Q: Which surface of the target does the binder cover? The target is a bacterial immunity MXAN-0049 protein domain-containing protein, and the binder is a nanobody.

The target sequence is MDFERDFELFDGISRASDSSADAYFEMDEDFPDDIRTEDFIVELTSLLVVSERTRQTLDAIGMKNNEFLPVTILNHKGRKEKGPFHILHQVTLQDCIDFEKTVCERNAFDPDLLSSISQFVLDERRIDPEVSLFRPRYFPYAPMFREDLVEKIRSAGLTGIKFTDPSLFKY

The starting nanobody sequence is QLQLVESGGGLVQAGGSMRLSCAASGFGRIHVMGWHRQAPGKQRELVAKIRGTTTSYDDSVKGRFTISRDNTKNTVYLQMNSLKVEDTAVYYCAALVIDRGRYKDYWGQGTQVTVSS

The two are predicted to dock like this:
Amino acid sequence: MDFERDFELFDGISRASDSSADAYFEMDEDFPDDIRTEDFIVELTSLLVVSERTRQTLDAIGMKNNEFLPVTILNHKGRKEKGPFHILHQVTLQDCIDFEKTVCERNAFDPDLLSSISQFVLDERRIDPEVSLFRPRYFPYAPMFREDLVEKIRSAGLTGIKFTDPSLFKY
Amino acid sequence: QLQLVESGGGLVQAGGSMRLSCAASGFGRIHVMGWHRQAPGKQRELVAKIRGTTTSYDDSVKGRFTISRDNTKNTVYLQMNSLKVEDTAVYYCAALVIDRGRYKDYWGQGTQVTVSS
Repeated sequence: MDFERDFELFDGISRASDSSADAYFEMDEDFPDDIRTEDFIVELTSLLVVSERTRQTLDAIGMKNNEFLPVTILNHKGRKEKGPFHILHQVTLQDCIDFEKTVCERNAFDPDLLSSISQFVLDERRIDPEVSLFRPRYFPYAPMFREDLVEKIRSAGLTGIKFTDPSLFKY
Repeated sequence: QLQLVESGGGLVQAGGSMRLSCAASGFGRIHVMGWHRQAPGKQRELVAKIRGTTTSYDDSVKGRFTISRDNTKNTVYLQMNSLKVEDTAVYYCAALVIDRGRYKDYWGQGTQVTVSS
């Protein structure tokens, strides 16, 4: 895979100046054909790749602290999918987990990450109310969508993503 | 078959240097690699980790140990300088992989490092 720095897309640092038009994301055989026509392609745990229709919709809404990074999608046979596609990249991590109420364990290898969550509770006072999409510190692989953004995505008929209320989320 | 194989351990005098290597085979993309150590009678502790180009170290080894990665070989190294008797431990290579939406930890079998006075 020519996406050597994909793990850097979860560090909460702007990548707009670093992005390359030659960047590729290759779908493996675990992505069925129907998600290739979707408006959101959610890679593995959380990388958000969006259709041009989605990019235009979200751009019109205004996505503070989010960036659209150009990317080429290769199917499992190594052929380019018709684009354009962009990574919807969150440029901030928010330290918003309420550790007094959250029931979780730290990862044995990397204590900066959670390994299990049986009750996920956010402290909304620590969330920037102007940011509608962000990743939490300690668990950056769970993108957090504000409810009004979710409703706009649904009303626009955008496909390929499932939303779970944090109160029902388990890891 | 997924494997992490450590090499480079052994006996060294205090003040000396040693380099550990860990080769990963059978893995696709490895998210984080690093080293833990376990001294006799103690719990295993994180020594160093590398994610992309970002490194992190336990306070007890900062300035003495350096972690590096060869992305072309899926190999991680731990250069250990100014070794102390307190650094005596089994050193484990570890990798964090994302598999089907979950983090999975993989561990090597460990290599003994013994620092003599």

A: It covers a largely aromatic patch: target F3 and F7 on a helix, beside acidic D6, and F109, Y141 and Y171 in loops. The nanobody approaches with its CDR loops and part of its framework, numbered here sequentially along the chain. All structures are modeled, so every effect on binding is a prediction rather than a measurement.

Q: What do the nanobody swaps M33L and R102F do together?

A: Predicted binding is reduced. Originally, M33 in CDR1 grazes target F109, and R102 in CDR3 rests against target Y171. The new design has no reliable placement, so contacts cannot explain the result. The start remains the incumbent, the best design so far, on which the next swap is made.

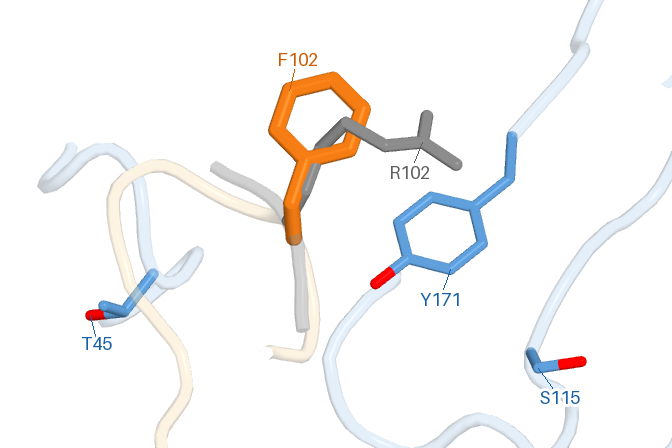
R102F is shown near target T45, S115 and Y171, with the old side chain gray, the new one orange and target residues blue. Throughout, dashed lines are the polar contacts of just the one model drawn; only those that persist from model to model count as bonds in the text.

Q: What about R51E?

A: This is computed to be favorable and becomes the incumbent. R51 in CDR2 lies against target F7, whereas E51 has no lasting contact. The binder shifts, its R29 gaining a salt bridge with target E4 and its R100 a backbone hydrogen bond with target S46, while its H31 leaves target F7. The benefit may come from this repositioning.

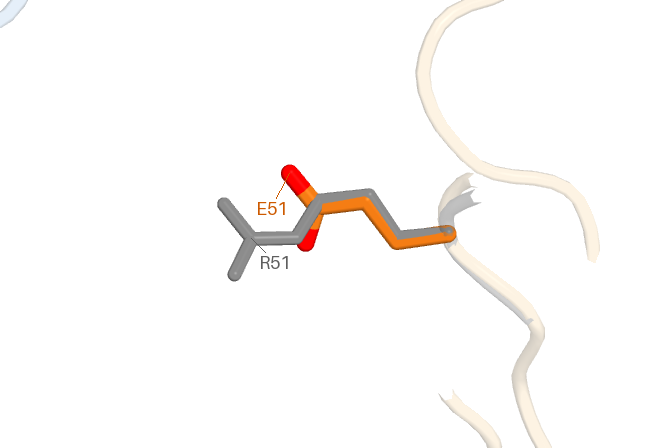
R51E is shown with the old binder overlaid on the new pose and no target residue close enough to draw.

Q: How does V32I with I98K fare?

A: It is a poorer predicted binder. Either side chain at CDR1 position 32 contacts target F109. In CDR3, K98 trades isoleucine's contact with target F7 for one with F3 and a salt bridge to D6. Binder R100 and Y103 lose backbone hydrogen bonds, which may outweigh the new charge pair.

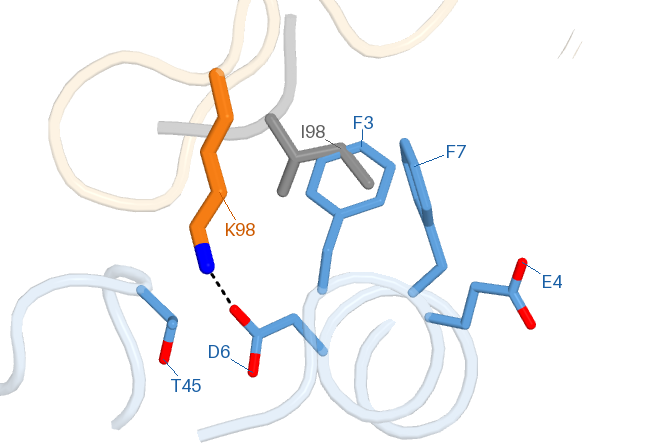
I98K is shown near target F3, D6 and F7.

Q: And R100T?

A: The swap is computed to be unfavorable. Threonine keeps this CDR3 position's backbone hydrogen bonds to target S46 and adds contact with T45, so the contacts do not explain the decline.

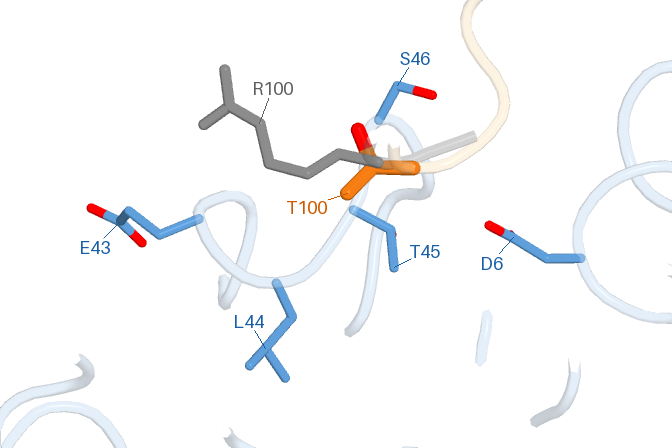
R100T is shown near target L44, T45 and S46.

Q: What happens with T53S and I98K?

A: Predicted binding is reduced. CDR2 position 53 has no stable contact either way. K98 gives up the contact with target F7 and hydrogen bonds to the F3 backbone, while binder R100 loses its bonds to target S46. Both designs with K98 disturb CDR3 contacts, suggesting that lysine fits poorly, though neither isolates it.

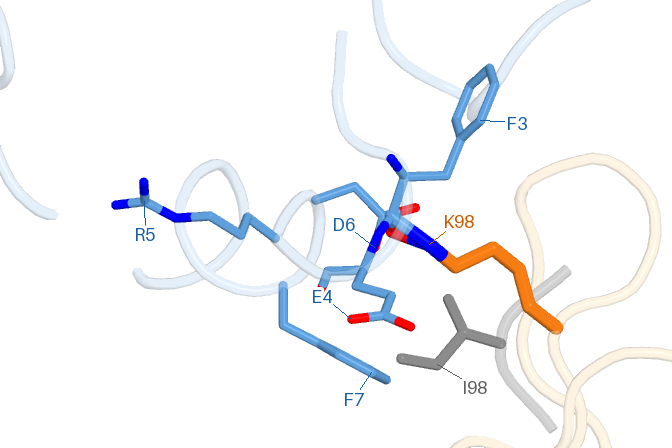
I98K is shown beside target F3, E4, D6 and F7.

Q: What does K104L do?

A: It is predicted to be damaging. Both side chains only brush target Y171, but neighboring binder Y103 trades a backbone hydrogen bond to target Y141 for packing, and binder R102 loses contact with that tyrosine. The cost seems indirect.

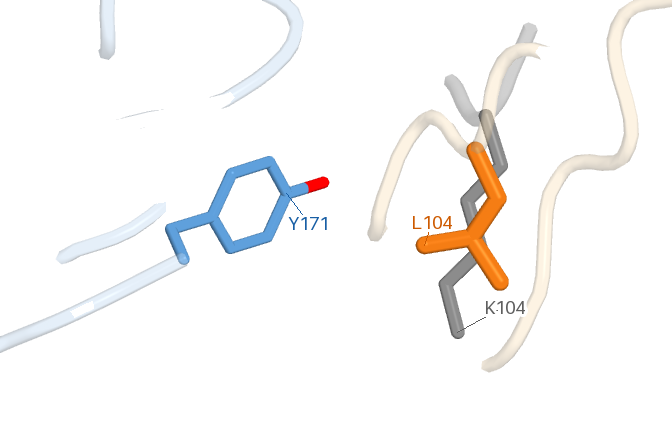
K104L is shown near target Y171.

Q: How about R100H?

A: This gives a poorer predicted binder. The R100 backbone hydrogen bonds to target S46, which H100 scarcely reaches. The side chain may influence how the loop presents its backbone.

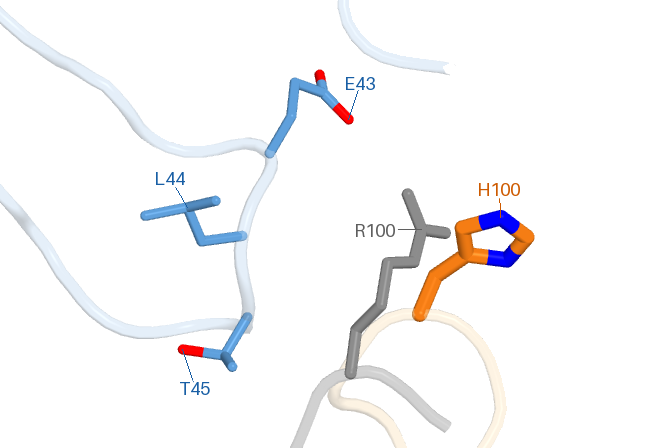
R100H is shown near target E43, L44 and T45.

Q: And K104F?

A: Predicted binding is reduced. Lysine's faint contact with target Y171 disappears, and the ring finds no steady partner. As with leucine, binder Y103 loses its backbone hydrogen bond to target Y141, so a hydrophobic residue here may unsettle the loop.

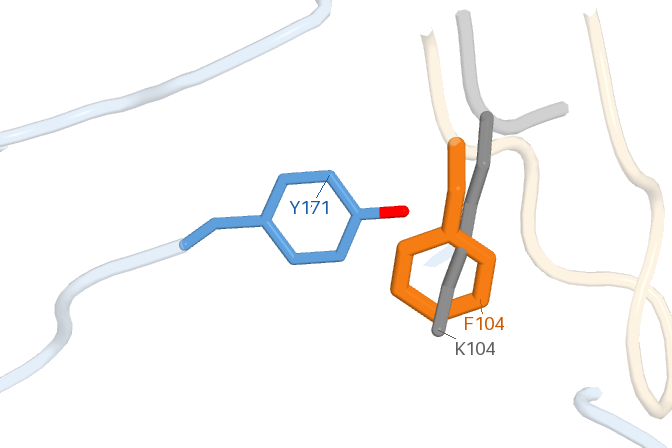
K104F is shown near target Y171.

Q: What comes of R100T with G101E?

A: The pair is computed to be strongly unfavorable. Position 100 loses its hydrogen bonds to target S46. G101 sits lightly against target D6, F7, F10 and Y141, whereas E101 skims L44 and Y171. Since R100T alone costs less, glutamate probably adds harm, perhaps because the loop needs glycine's small size or flexibility.

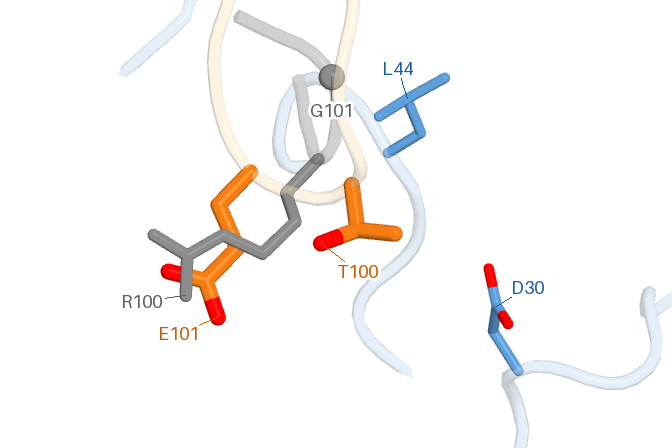
R100T and G101E are shown near target D30 and L44, with the old binder overlaid on the new pose.

Q: What about V32I with R100G?

A: That design is a poorer predicted binder. I32 preserves contact with target F109, but G100 lacks the bonds to target S46, and binder Y103 leaves target F7. Glycine may loosen CDR3, although the effects of the swaps cannot be separated.

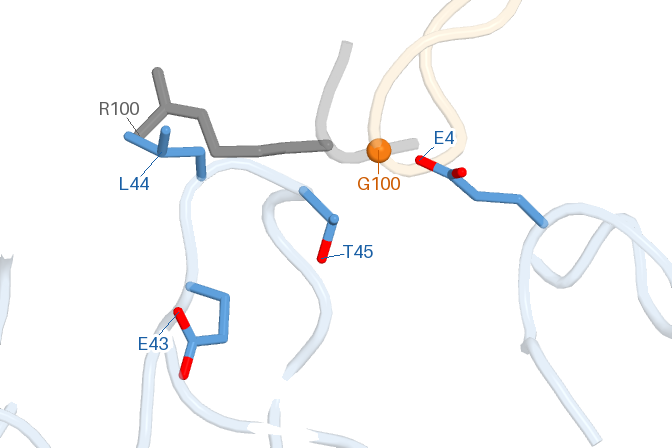
R100G is shown near target E4, L44 and T45.

Q: How do H31L and L96F fare?

A: Predicted binding is improved, and both join R51E in the incumbent. H31 has no steady contact, while L31 meets target F7. L96 contacts target F109, and the larger F96 also reaches F7 and Y141. The binder shifts, and its R100 releases target S46. Fuller hydrophobic coverage of the aromatic patch plausibly explains the gain, with credit going to the pair.

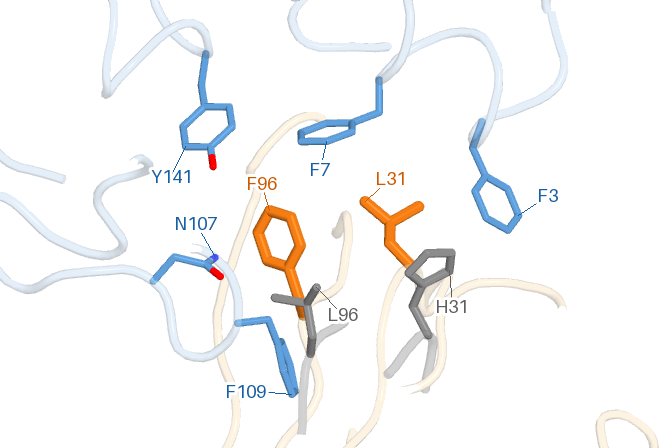
L96F and H31L are shown near target F3, F7, F109 and Y141.

Q: What do R29H and F96D do?

A: Together they are predicted to be damaging. In CDR1, H29 still touches target E4 but loses arginine's salt bridge to D2 and its hold on F3. D96 keeps target F109 and hydrogen bonds to N107, but gives up F7 and Y141. Either loss could matter.

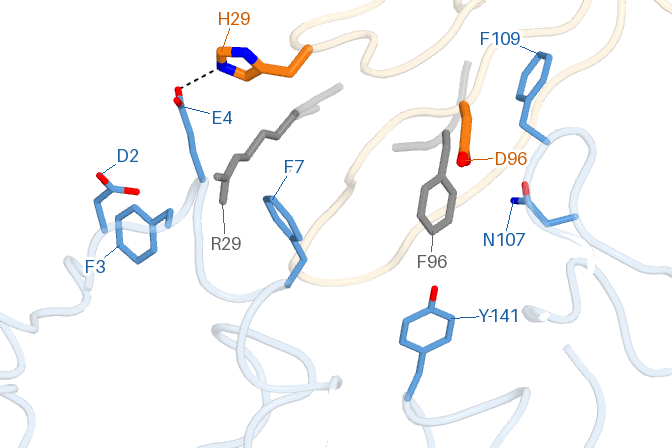
F96D and R29H are shown near target D2, E4, F7, N107 and F109.

Q: And R29S with G34A?

A: Predicted binding is greatly reduced. In the incumbent, R29 engages target D2, F3 and E4, and G34 in CDR1 just reaches target F109. An added methyl group might crowd that spot, but this design has no dependable pose to show a cause.

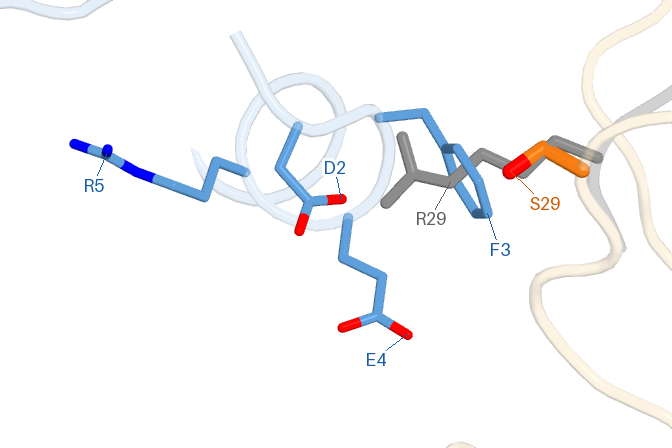
R29S is shown near target D2, F3 and E4, with the variant overlaid on the earlier design's pose.

Q: What does I30V do?

A: It is predicted to be tolerated, with binding essentially unchanged. Neither side chain at this CDR1 position steadily touches the target, and the incumbent keeps I30.

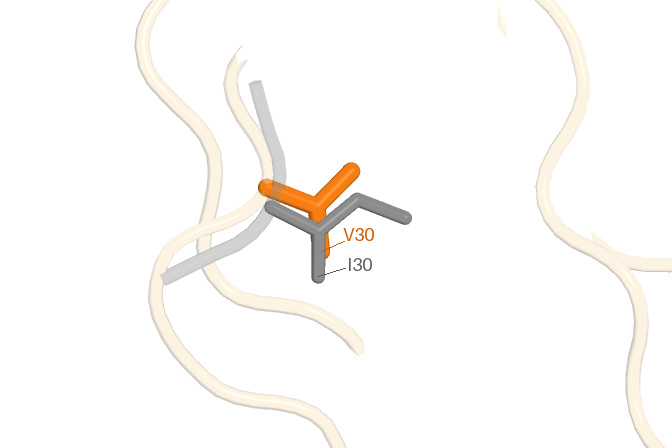
I30V is shown with no target residue close enough to draw.

Q: How about R29G with I98V?

A: The pair is predicted to be advantageous and is carried forward. G29 only grazes target F3, giving up arginine's salt bridge and hydrogen bond. V98 contacts target F3 as I98 does, and binder L31 gains contact with target E4. Smaller residues may let the loops settle against the helix, though the contacts explain this only partly.

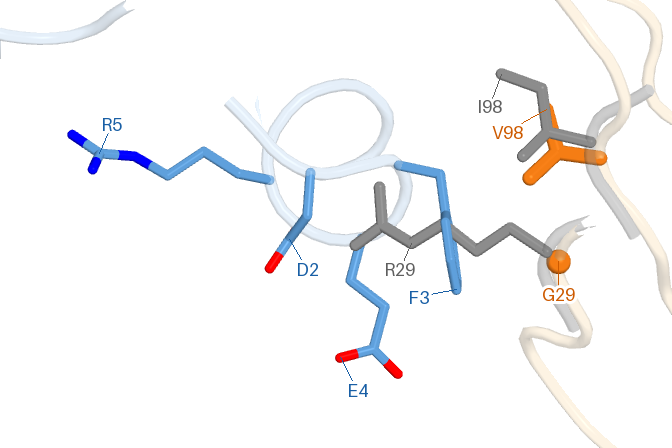
R29G and I98V are shown near target D2, F3 and E4.

Q: What happens with A95V and D105Y?

A: This is a far poorer predicted binder. In the incumbent's CDR3, A95 lightly touches target F109, while D105 hydrogen bonds to target N107 and the A108 backbone and lies against S115. Bulkier residues could disrupt this arrangement, but the design cannot be placed reliably, so the cause is uncertain.

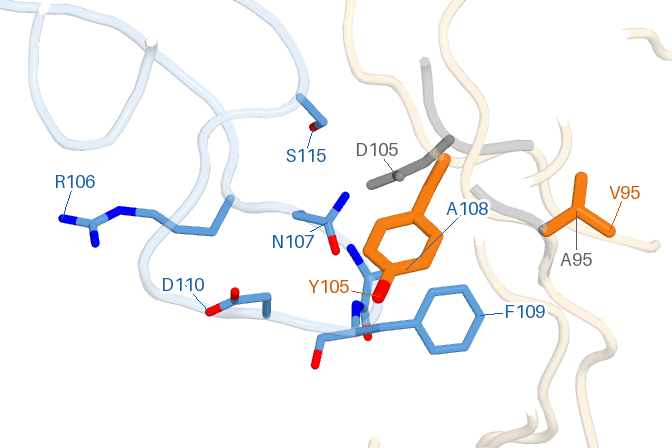
D105Y and A95V are shown near target N107, A108, F109 and S115, with the variant overlaid on the earlier design's pose.

Q: And L31V with Y103R?

A: These are computed to be strongly unfavorable. The shorter V31 loses leucine's contacts with target F3, E4 and F7. R103 retains target Y141 and Y171 and forms a salt bridge with D6, but loses tyrosine's packing against F7 and F10. The new charge pair apparently cannot replace the lost coverage of the helix.

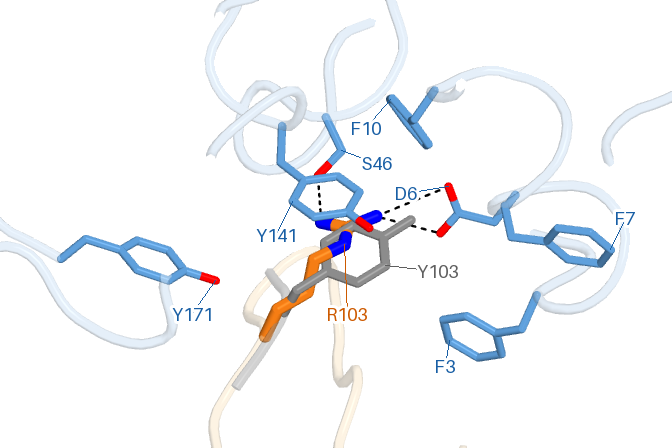
Y103R is shown near target D6, F7, F10, Y141 and Y171.

Q: What does F96D do alone?

A: Predicted binding is sharply reduced. In this incumbent, F96 nestles among target F7, F109 and L113. Aspartate keeps only F109 of these and adds a hydrogen bond to target N107, while binder L31 and V98 both lose target F3. A small charged group seems ill suited to this hydrophobic site, and the ring probably also supports nearby packing.

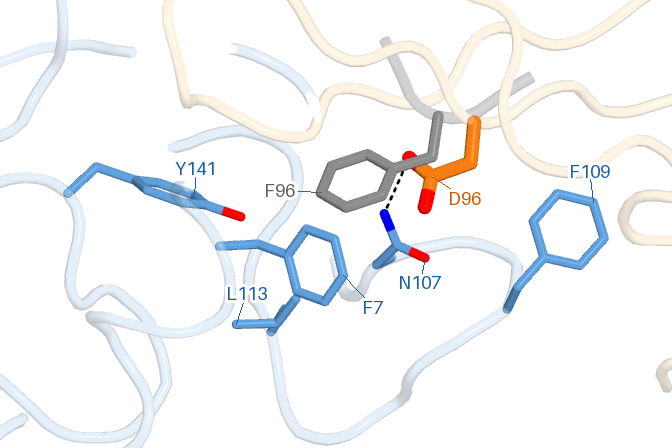
F96D is shown near target F7, N107, F109 and L113.

Q: Which design is best overall?

A: The incumbent carrying R29G, H31L, R51E, L96F and I98V is a far better predicted binder than the start, and its interface is modeled with confidence.

Its sequence is QLQLVESGGGLVQAGGSMRLSCAASGFGGILVMGWHRQAPGKQRELVAKIEGTTTSYDDSVKGRFTISRDNTKNTVYLQMNSLKVEDTAVYYCAAFVVDRGRYKDYWGQGTQVTVSS

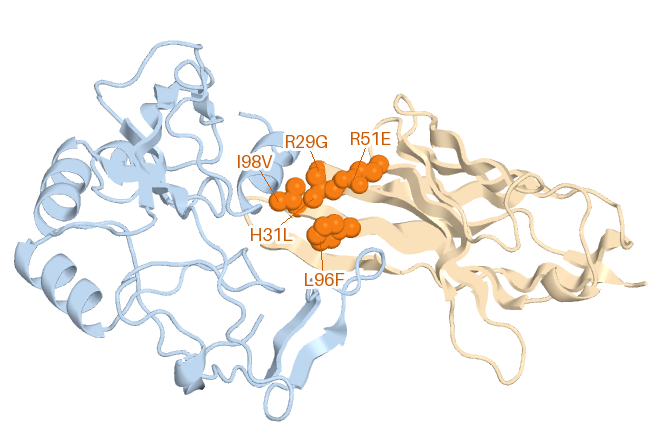
The whole final complex is shown with the target pale blue, the binder pale orange and side chains that differ from the start as orange spheres.

Q: What does this target want from a binder?

A: The predictions favor hydrophobic and aromatic coverage: binder F96 against target F7, F109 and L113, binder L31 and V98 against target F3, and binder Y103 against target F7, F10 and Y141. Binder V32, L46, K49 and A94 also surround target F109. Polar groups complete the site, with binder D105 hydrogen bonding to target N107 and A108, and binder R100 pairing with target D30.

They also favor keeping binder R100, G101 and K104. They disfavor aspartate at 96, hydrophobic residues at 104 and, on the evidence of paired swaps only, lysine at 98 and added bulk at 34, 95 or 105. Above all, they favor preserving packing on the target's aromatic rings over trading it for a salt bridge or hydrogen bond.